A minibinder for a bacterial DUF4258 domain-containing protein

The binder covers a surface built mostly from β-strands, together with the end of a neighbouring helix, on a bacterial DUF4258 domain-containing protein. This surface mixes hydrophobic side chains with polar and positively charged ones. All that is said here about binding comes from calculations on modelled complexes, so neither structures nor outcomes are measured.

Target sequence: MKRIRLSTHACEQALERGATEAEAEEAIRKGSREPATRGREMCRYNFVFNRTWQGKRYSIKQVAPVIKEEANEIVVITVYTFYF

Starting binder sequence: NFEFEFKPVDPDLPPDEKMVQRIQQANEFINRVREELSGADRREYNALQREYAEALPAVSQAKEEEGPEAAARTFGDIVSRVVTRLREVLARR

In silico complex, binder last:
């Protein structure tokens, strides 16, 4: 398995958006992948949430890292989250 | 060949628990299908994953308008549709 590296920016974005580094890594290893801009990929993985985020209750937290896969590592550019 | 058996979700479970089982099995199935596909089939897989992601707001809408049982049914319907189409992709590979 390739090494996953979160940039400082990616770590900050994940935290601000309610995702952990472990969740971002799980989304990369187990999630779907789709093309993103500039030769990047977006991963997606749906987590059970059943909690409140920013004053509203949601059932699902989707964690979506944007990655650039290189020969020896996967670089996480940023992390998005979506709540449903 | 490809083997994946979905376990029936107990209809008597609370809606949140039905969602947990559906999410876990859907994630596992989708990841397993990804491993089986390449080329044009992988492009179709990616398009279906985008459809799956784009359908999820309907779950929140159903919960808000009709409640948690409707949300669980809406999610189940979305998963069933994606699963059916992914099985068709596998069958044609």
């Amino acid at each position: 398995m390739k090494r996953i590296r979160l940039s400082t920016h990616a770590c900050e974005q994940a935290l601000e958006r309610g995702a952990t580094e472990a969740e971002a890594e799980e989304a990369i290893r187990k999630g779907s992948r789709e093309p993103a801009t500039r030769g990047r990929e977006m991963c997606r993985y749906n987590f059970v949430f059943n909690r409140t985020w920013q004053g509203k209750r949601y059932s699902i937290k989707q964690v979506a890292p944007v990655i650039k896969e290189e020969a020896n590592e996967i670089v996480v550019i940023t992390v998005y989250t979506f709540y449903f | 060949n490809f083997e994946f058996e979905f376990k029936p979700v107990d209809p008597d479970l609370p809606p949140d628990e039905k969602m947990v089982q559906r999410i876990q099995q859907a994630n596992e199935f989708i990841n397993r299908v990804r491993e089986e596909l390449s080329g044009a089939d992988r492009r179709e897989y990616n398009a279906l994953q985008r459809e799956y992601a784009e359908a999820l707001p309907a779950v929140s809408q159903a919960k808000e308008e009709e409640g948690p049982e409707a949300a669980a049914r809406t999610f189940g319907d979305i998963v069933s549709r994606v699963v059916t189409r992914l099985r068709e992709v596998l069958a044609r590979r």

The starting binder meets the target mainly through its first two helices, with Phe75 reaching in from the third.

1. I23F, in helix 1, is predicted to bind more weakly than the starting design. The binder's Ile23 rests against target Asn46, Val48 and Ile60. The mutant cannot be placed reliably on the target, so its contacts are unknown, but an aromatic ring may be too bulky for this space.

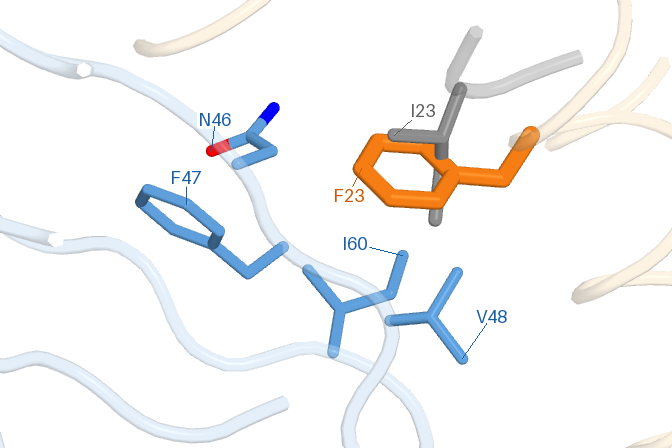
I23F near target Asn46, Phe47, Val48 and Ile60, with the old side chain gray, the new one orange and target residues blue. In every panel, a dashed line is a polar contact in that particular model; only those that persist from model to model count as bonds in the text.

2. M19H+F75P is expected to hurt binding. Met19 in helix 1 lies against target Ser59 and Ile60, and Phe75 in helix 3 also touches Ile60. No dependable complex emerges for the mutant. Histidine is more polar than methionine and proline tends to break helices, so either substitution could be responsible.

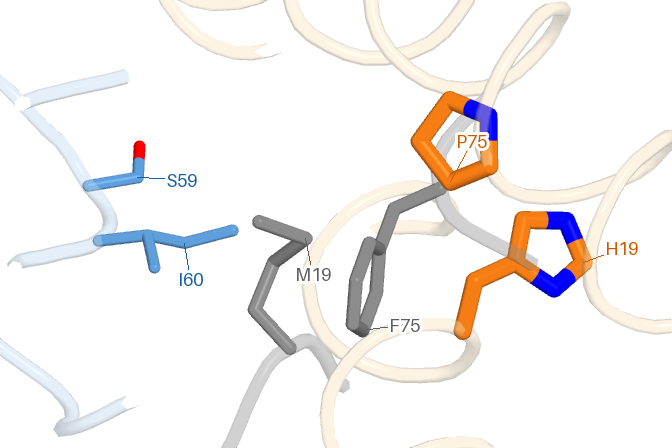
M19H+F75P laid onto the earlier design's pose, beside target Ser59 and Ile60.

3. With N31F, in helix 1, predicted binding is much stronger. Both side chains contact target Lys30, but a phenyl ring probably suits the hydrocarbon stem of lysine better than an amide does. Nearby, binder Arg34 leaves the like-charged target Arg33, settles against Lys30 and hydrogen-bonds to the backbone of Arg29 and Lys30. These gains apparently outweigh a lost hydrogen bond between binder Tyr52 and target Asn46. The mutant becomes the best design so far.

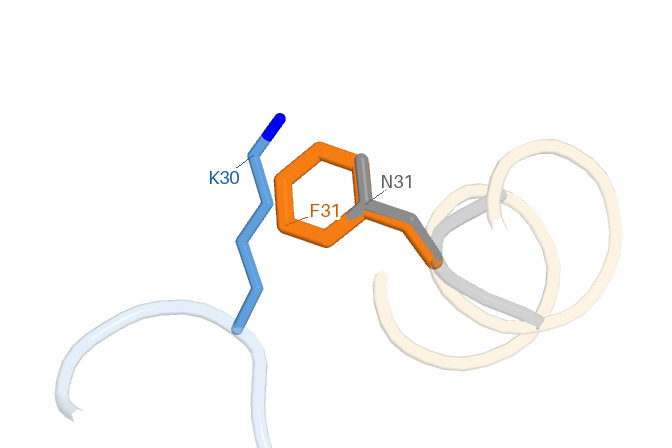
N31F beside target Lys30, with the old binder laid onto the new pose.

4. R34V, in helix 1, sharply decreases predicted affinity. In the best design so far, Arg34 leans on target Lys30 and hydrogen-bonds to the backbone of Arg29, Lys30 and Gly31, where a target helix ends. Arginine is well suited to the free carbonyls at a helix end. Valine has neither the reach nor the donor groups, which may explain why the mutant has no well-defined placement.

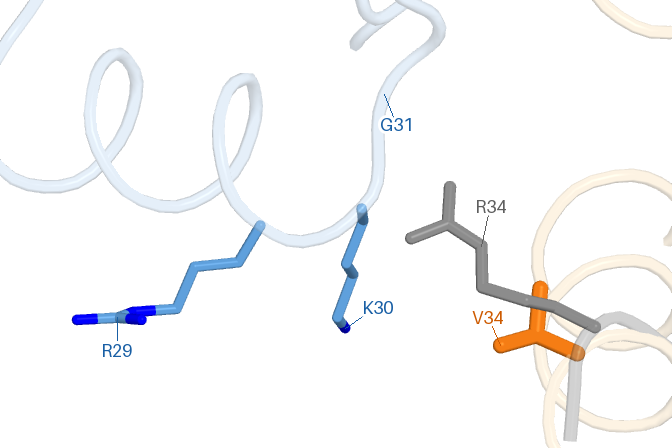
R34V laid onto the earlier design's pose, near target Arg29, Lys30 and Gly31.

5. K63L, in helix 2, is predicted to destabilize the complex greatly. Lys63 only grazes target Arg57, and the mutant's position on the target is uncertain. So slight a contact does not explain so large a loss.

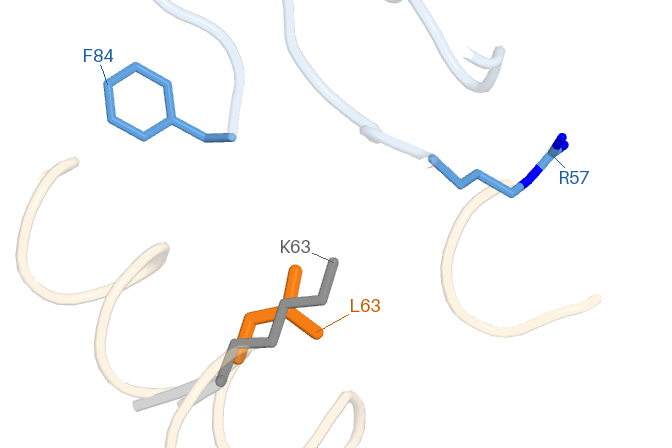
K63L laid onto the earlier design's pose, near target Arg57 and Phe84.

6. The R34W+S60F mutant is predicted to bind far more weakly. Tryptophan cannot reproduce the hydrogen bonds from Arg34 to the backbone of target Arg29 through Gly31, while phenylalanine adds bulk in helix 2, where Ser60 just brushes target Phe84. The mutant yields no trustworthy arrangement. Given R34V, losing the arginine could be enough, and the effect of S60F remains unknown.

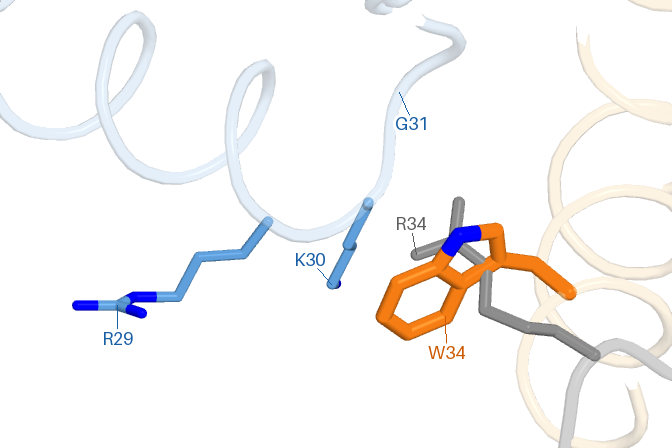
R34W with target Arg29, Lys30 and Gly31.

7. Predicted binding is much weaker with E17L, in helix 1. Glu17 makes only marginal contact with target Asn50, and the leucine mutant cannot be positioned with confidence. The position may prefer a polar or charged group, but the contacts offer little explanation.

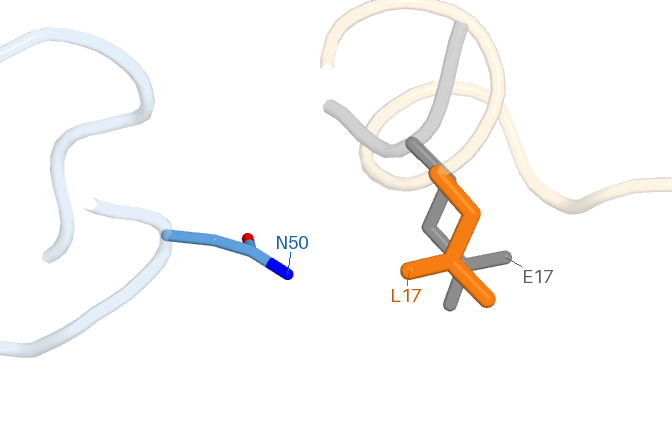
E17L beside target Asn50.

8. E17D, which keeps the charge on a shorter side chain, decreases predicted affinity. Asp17 forms a hydrogen bond to target Asn50, which Glu17 hardly reaches, but the neighbouring binder Asp16 loses its salt bridge to target Arg57. The exchange seems to cost more than it returns, and Glu17 stays.

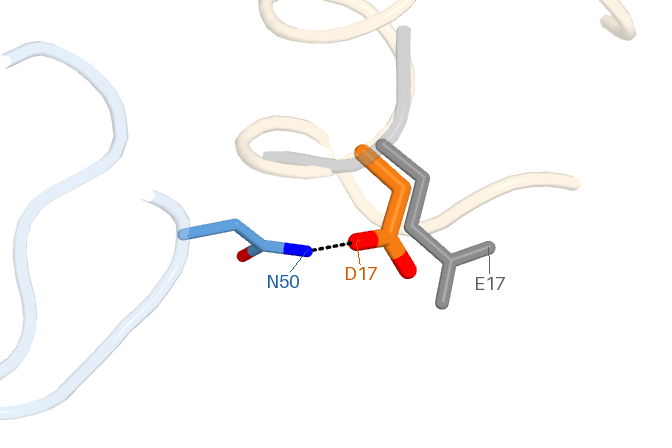
E17D beside target Asn50.

9. I23S+P57A is expected to hurt binding severely. Ile23 in helix 1 sits against target Val48 and Ile60, and Pro57 in helix 2 against Phe84. The mutant's modelled complex is too uncertain to read. A hydroxyl is plausibly a poor partner for the hydrophobic Val48 and Ile60, although the effects of the two substitutions cannot be separated.

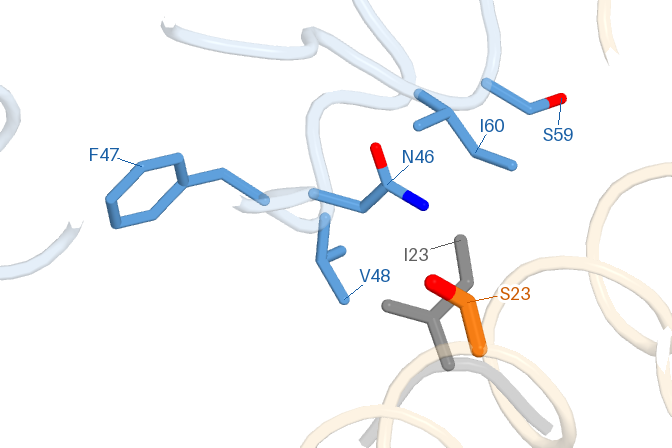
I23S among target Asn46, Phe47, Val48, Ser59 and Ile60.

10. L56G, in helix 2, is predicted to stabilize the complex greatly. Leu56 contacts target Asn46, Ile60 and Phe84, whereas glycine merely skims Phe84. In return, binder Tyr52 comes to rest on Asn46 and gains a backbone hydrogen bond with it. Glycine usually costs helix stability, but removing the leucine may let this helix sit closer to the target's strands. L56G joins N31F in the best design so far.

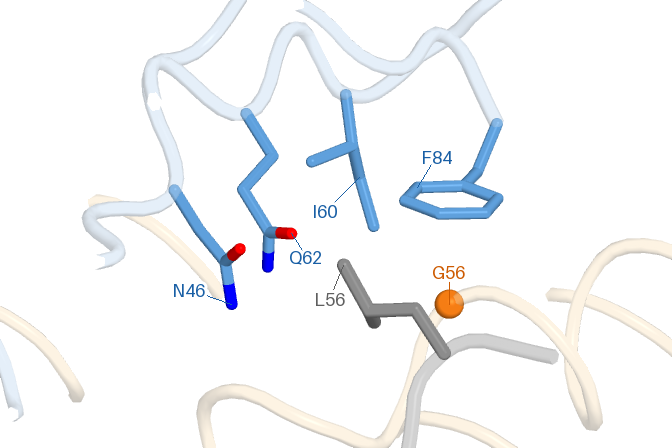
L56G with target Asn46, Ile60, Gln62 and Phe84.

11. E54N, in helix 2, leaves predicted affinity about the same. Glu54 lies near the negative charge of target Glu34, while the neutral Asn54 makes a glancing contact with target Arg44. The repulsion is presumably minor, and the substitution is not kept.

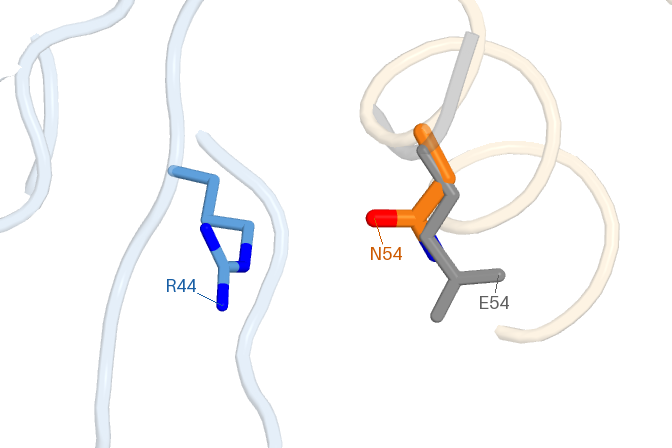
E54N beside target Arg44.

12. N27I, in helix 1, makes predicted binding far weaker. Asn27 lies against target Tyr45 and hydrogen-bonds to the backbone of Asn46. An isoleucine side chain cannot make that bond, and the mutant finds no convincing fit. The strand's backbone probably needs a polar partner here.

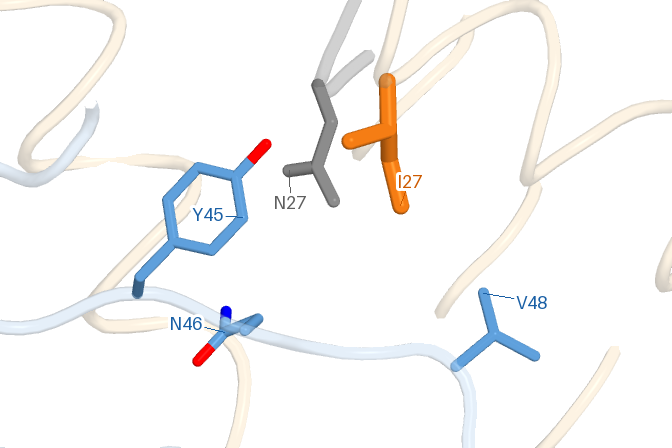
N27I with target Tyr45, Asn46 and Val48.

13. Predicted affinity decreases steeply with Q49R, in helix 2. Like glutamine, arginine hydrogen-bonds to the backbone of target Lys30 and touches Gly31 and Ser32. The losses lie elsewhere: binder Arg34 gives up its hydrogen bond and packing with Lys30, and binder Tyr52 its backbone hydrogen bond with target Asn46. Another long, positive side chain may crowd or repel Arg34.

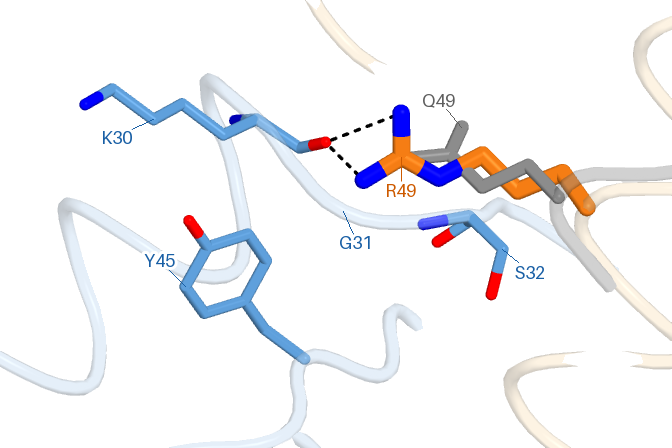
Q49R with target Lys30, Gly31, Ser32 and Tyr45.

14. P57L, in helix 2, is predicted to bind about as tightly as the best design so far. Proline rests on target Phe84 and leucine scarcely reaches it, which suggests that this contact contributes little. Pro57 is retained.

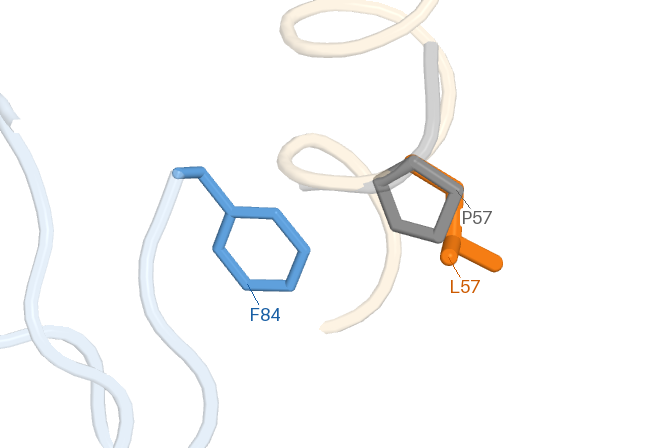
P57L beside target Phe84.

15. Q49L is predicted to destabilize the complex. Leucine preserves the contacts with target Gly31 and Ser32 but cannot hydrogen-bond to the Lys30 backbone, and binder Arg34 loses its bond to the Gly31 backbone. Together with Q49R, this suggests that position 49 is best served by a neutral side chain able to donate a hydrogen bond.

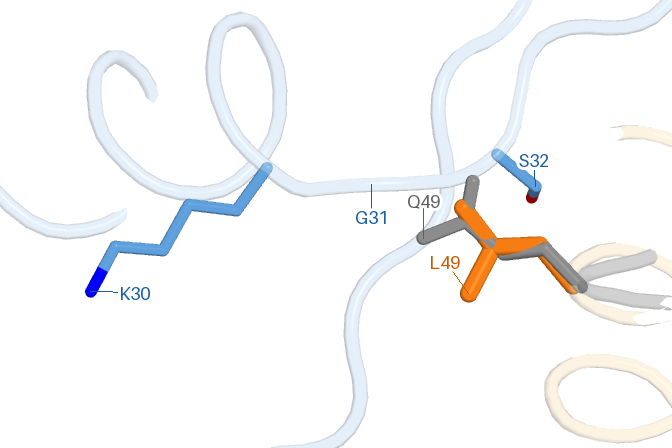
Q49L with target Gly31 and Ser32.

16. With Q24W, in helix 1, predicted binding is essentially unchanged. Glutamine and tryptophan both lie against target Val48, and the large ring finds no further partner. The substitution is not carried forward.

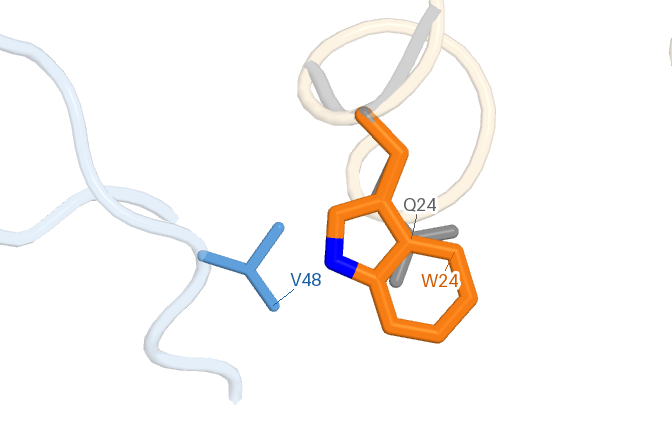
Q24W beside target Val48.

17. Q24L is expected neither to help nor to hurt. Leucine keeps the contact with target Val48, so added hydrophobicity at this position seems to bring nothing. The best design so far is unchanged.

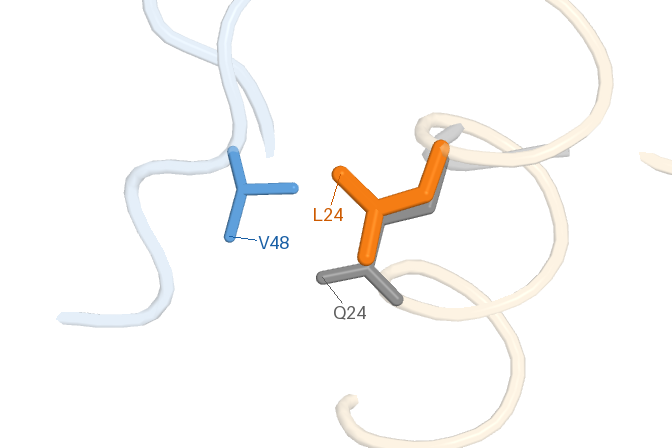
Q24L beside target Val48.

18. The I23A+Q24K mutant, altered in helix 1, is predicted to bind more tightly. Ala23 keeps the contact with target Ile60 but gives up Val48, which Lys24 touches as glutamine does. Elsewhere, binder Asp16 gains a backbone hydrogen bond with target Ser59, binder Val20 meets Ser59, and binder Met19 reaches target Phe84 as Pro57 leaves it. A small nonpolar residue at position 23 may let the helix settle closer, which would fit the results with bulky phenylalanine and polar serine. Neither substitution is tested alone, however, so the credit belongs to the pair, and both are kept.

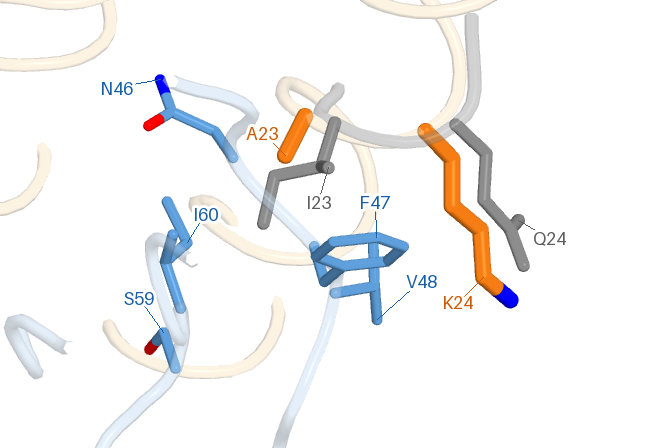
I23A+Q24K among target Asn46, Phe47, Val48, Ser59 and Ile60.

The best design overall is I23A+Q24K+N31F+L56G, and its predicted binding is far stronger than that of the starting design.

Final binder sequence: NFEFEFKPVDPDLPPDEKMVQRAKQANEFIFRVREELSGADRREYNALQREYAEAGPAVSQAKEEEGPEAAARTFGDIVSRVVTRLREVLARR

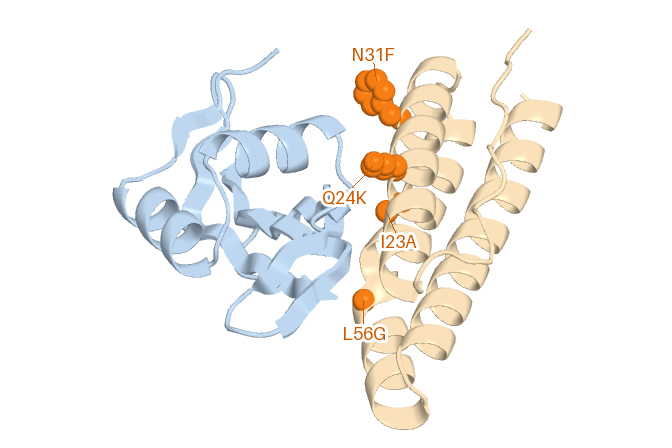
The whole final complex, with the target pale blue, the binder pale orange and the side chains that differ from the start as orange spheres.

At the end of the target's helix, the predictions favor a binder that satisfies exposed backbone: Arg34 bonds to target Arg29 and Lys30, and the neutral Gln49 to Lys30, while the aromatic Phe31 lies against that lysine. Along the strands, they favor binder Asn27 as a partner for the backbone of target Asn46, and glycine over leucine at position 56, with binder Tyr52 also engaging Asn46. The hydrophobic patch of target Val48, Ile60 and Phe84 is covered by binder Met19, Val20, Ala23, Val59 and Phe75, with the alanine favored in combination with Lys24.

Binder positions 24, 54 and 57 tolerate the single substitutions tried, whereas Glu17 and Lys63 are best kept; in the final model they hydrogen-bond to target Asn50 and the Arg57 backbone, respectively. The predictions disfavor hydrophobic replacements at positions 17, 27, 34, 49 and 63, a shorter acid at 17, arginine at 49, and an aromatic ring or possibly a polar group at 23.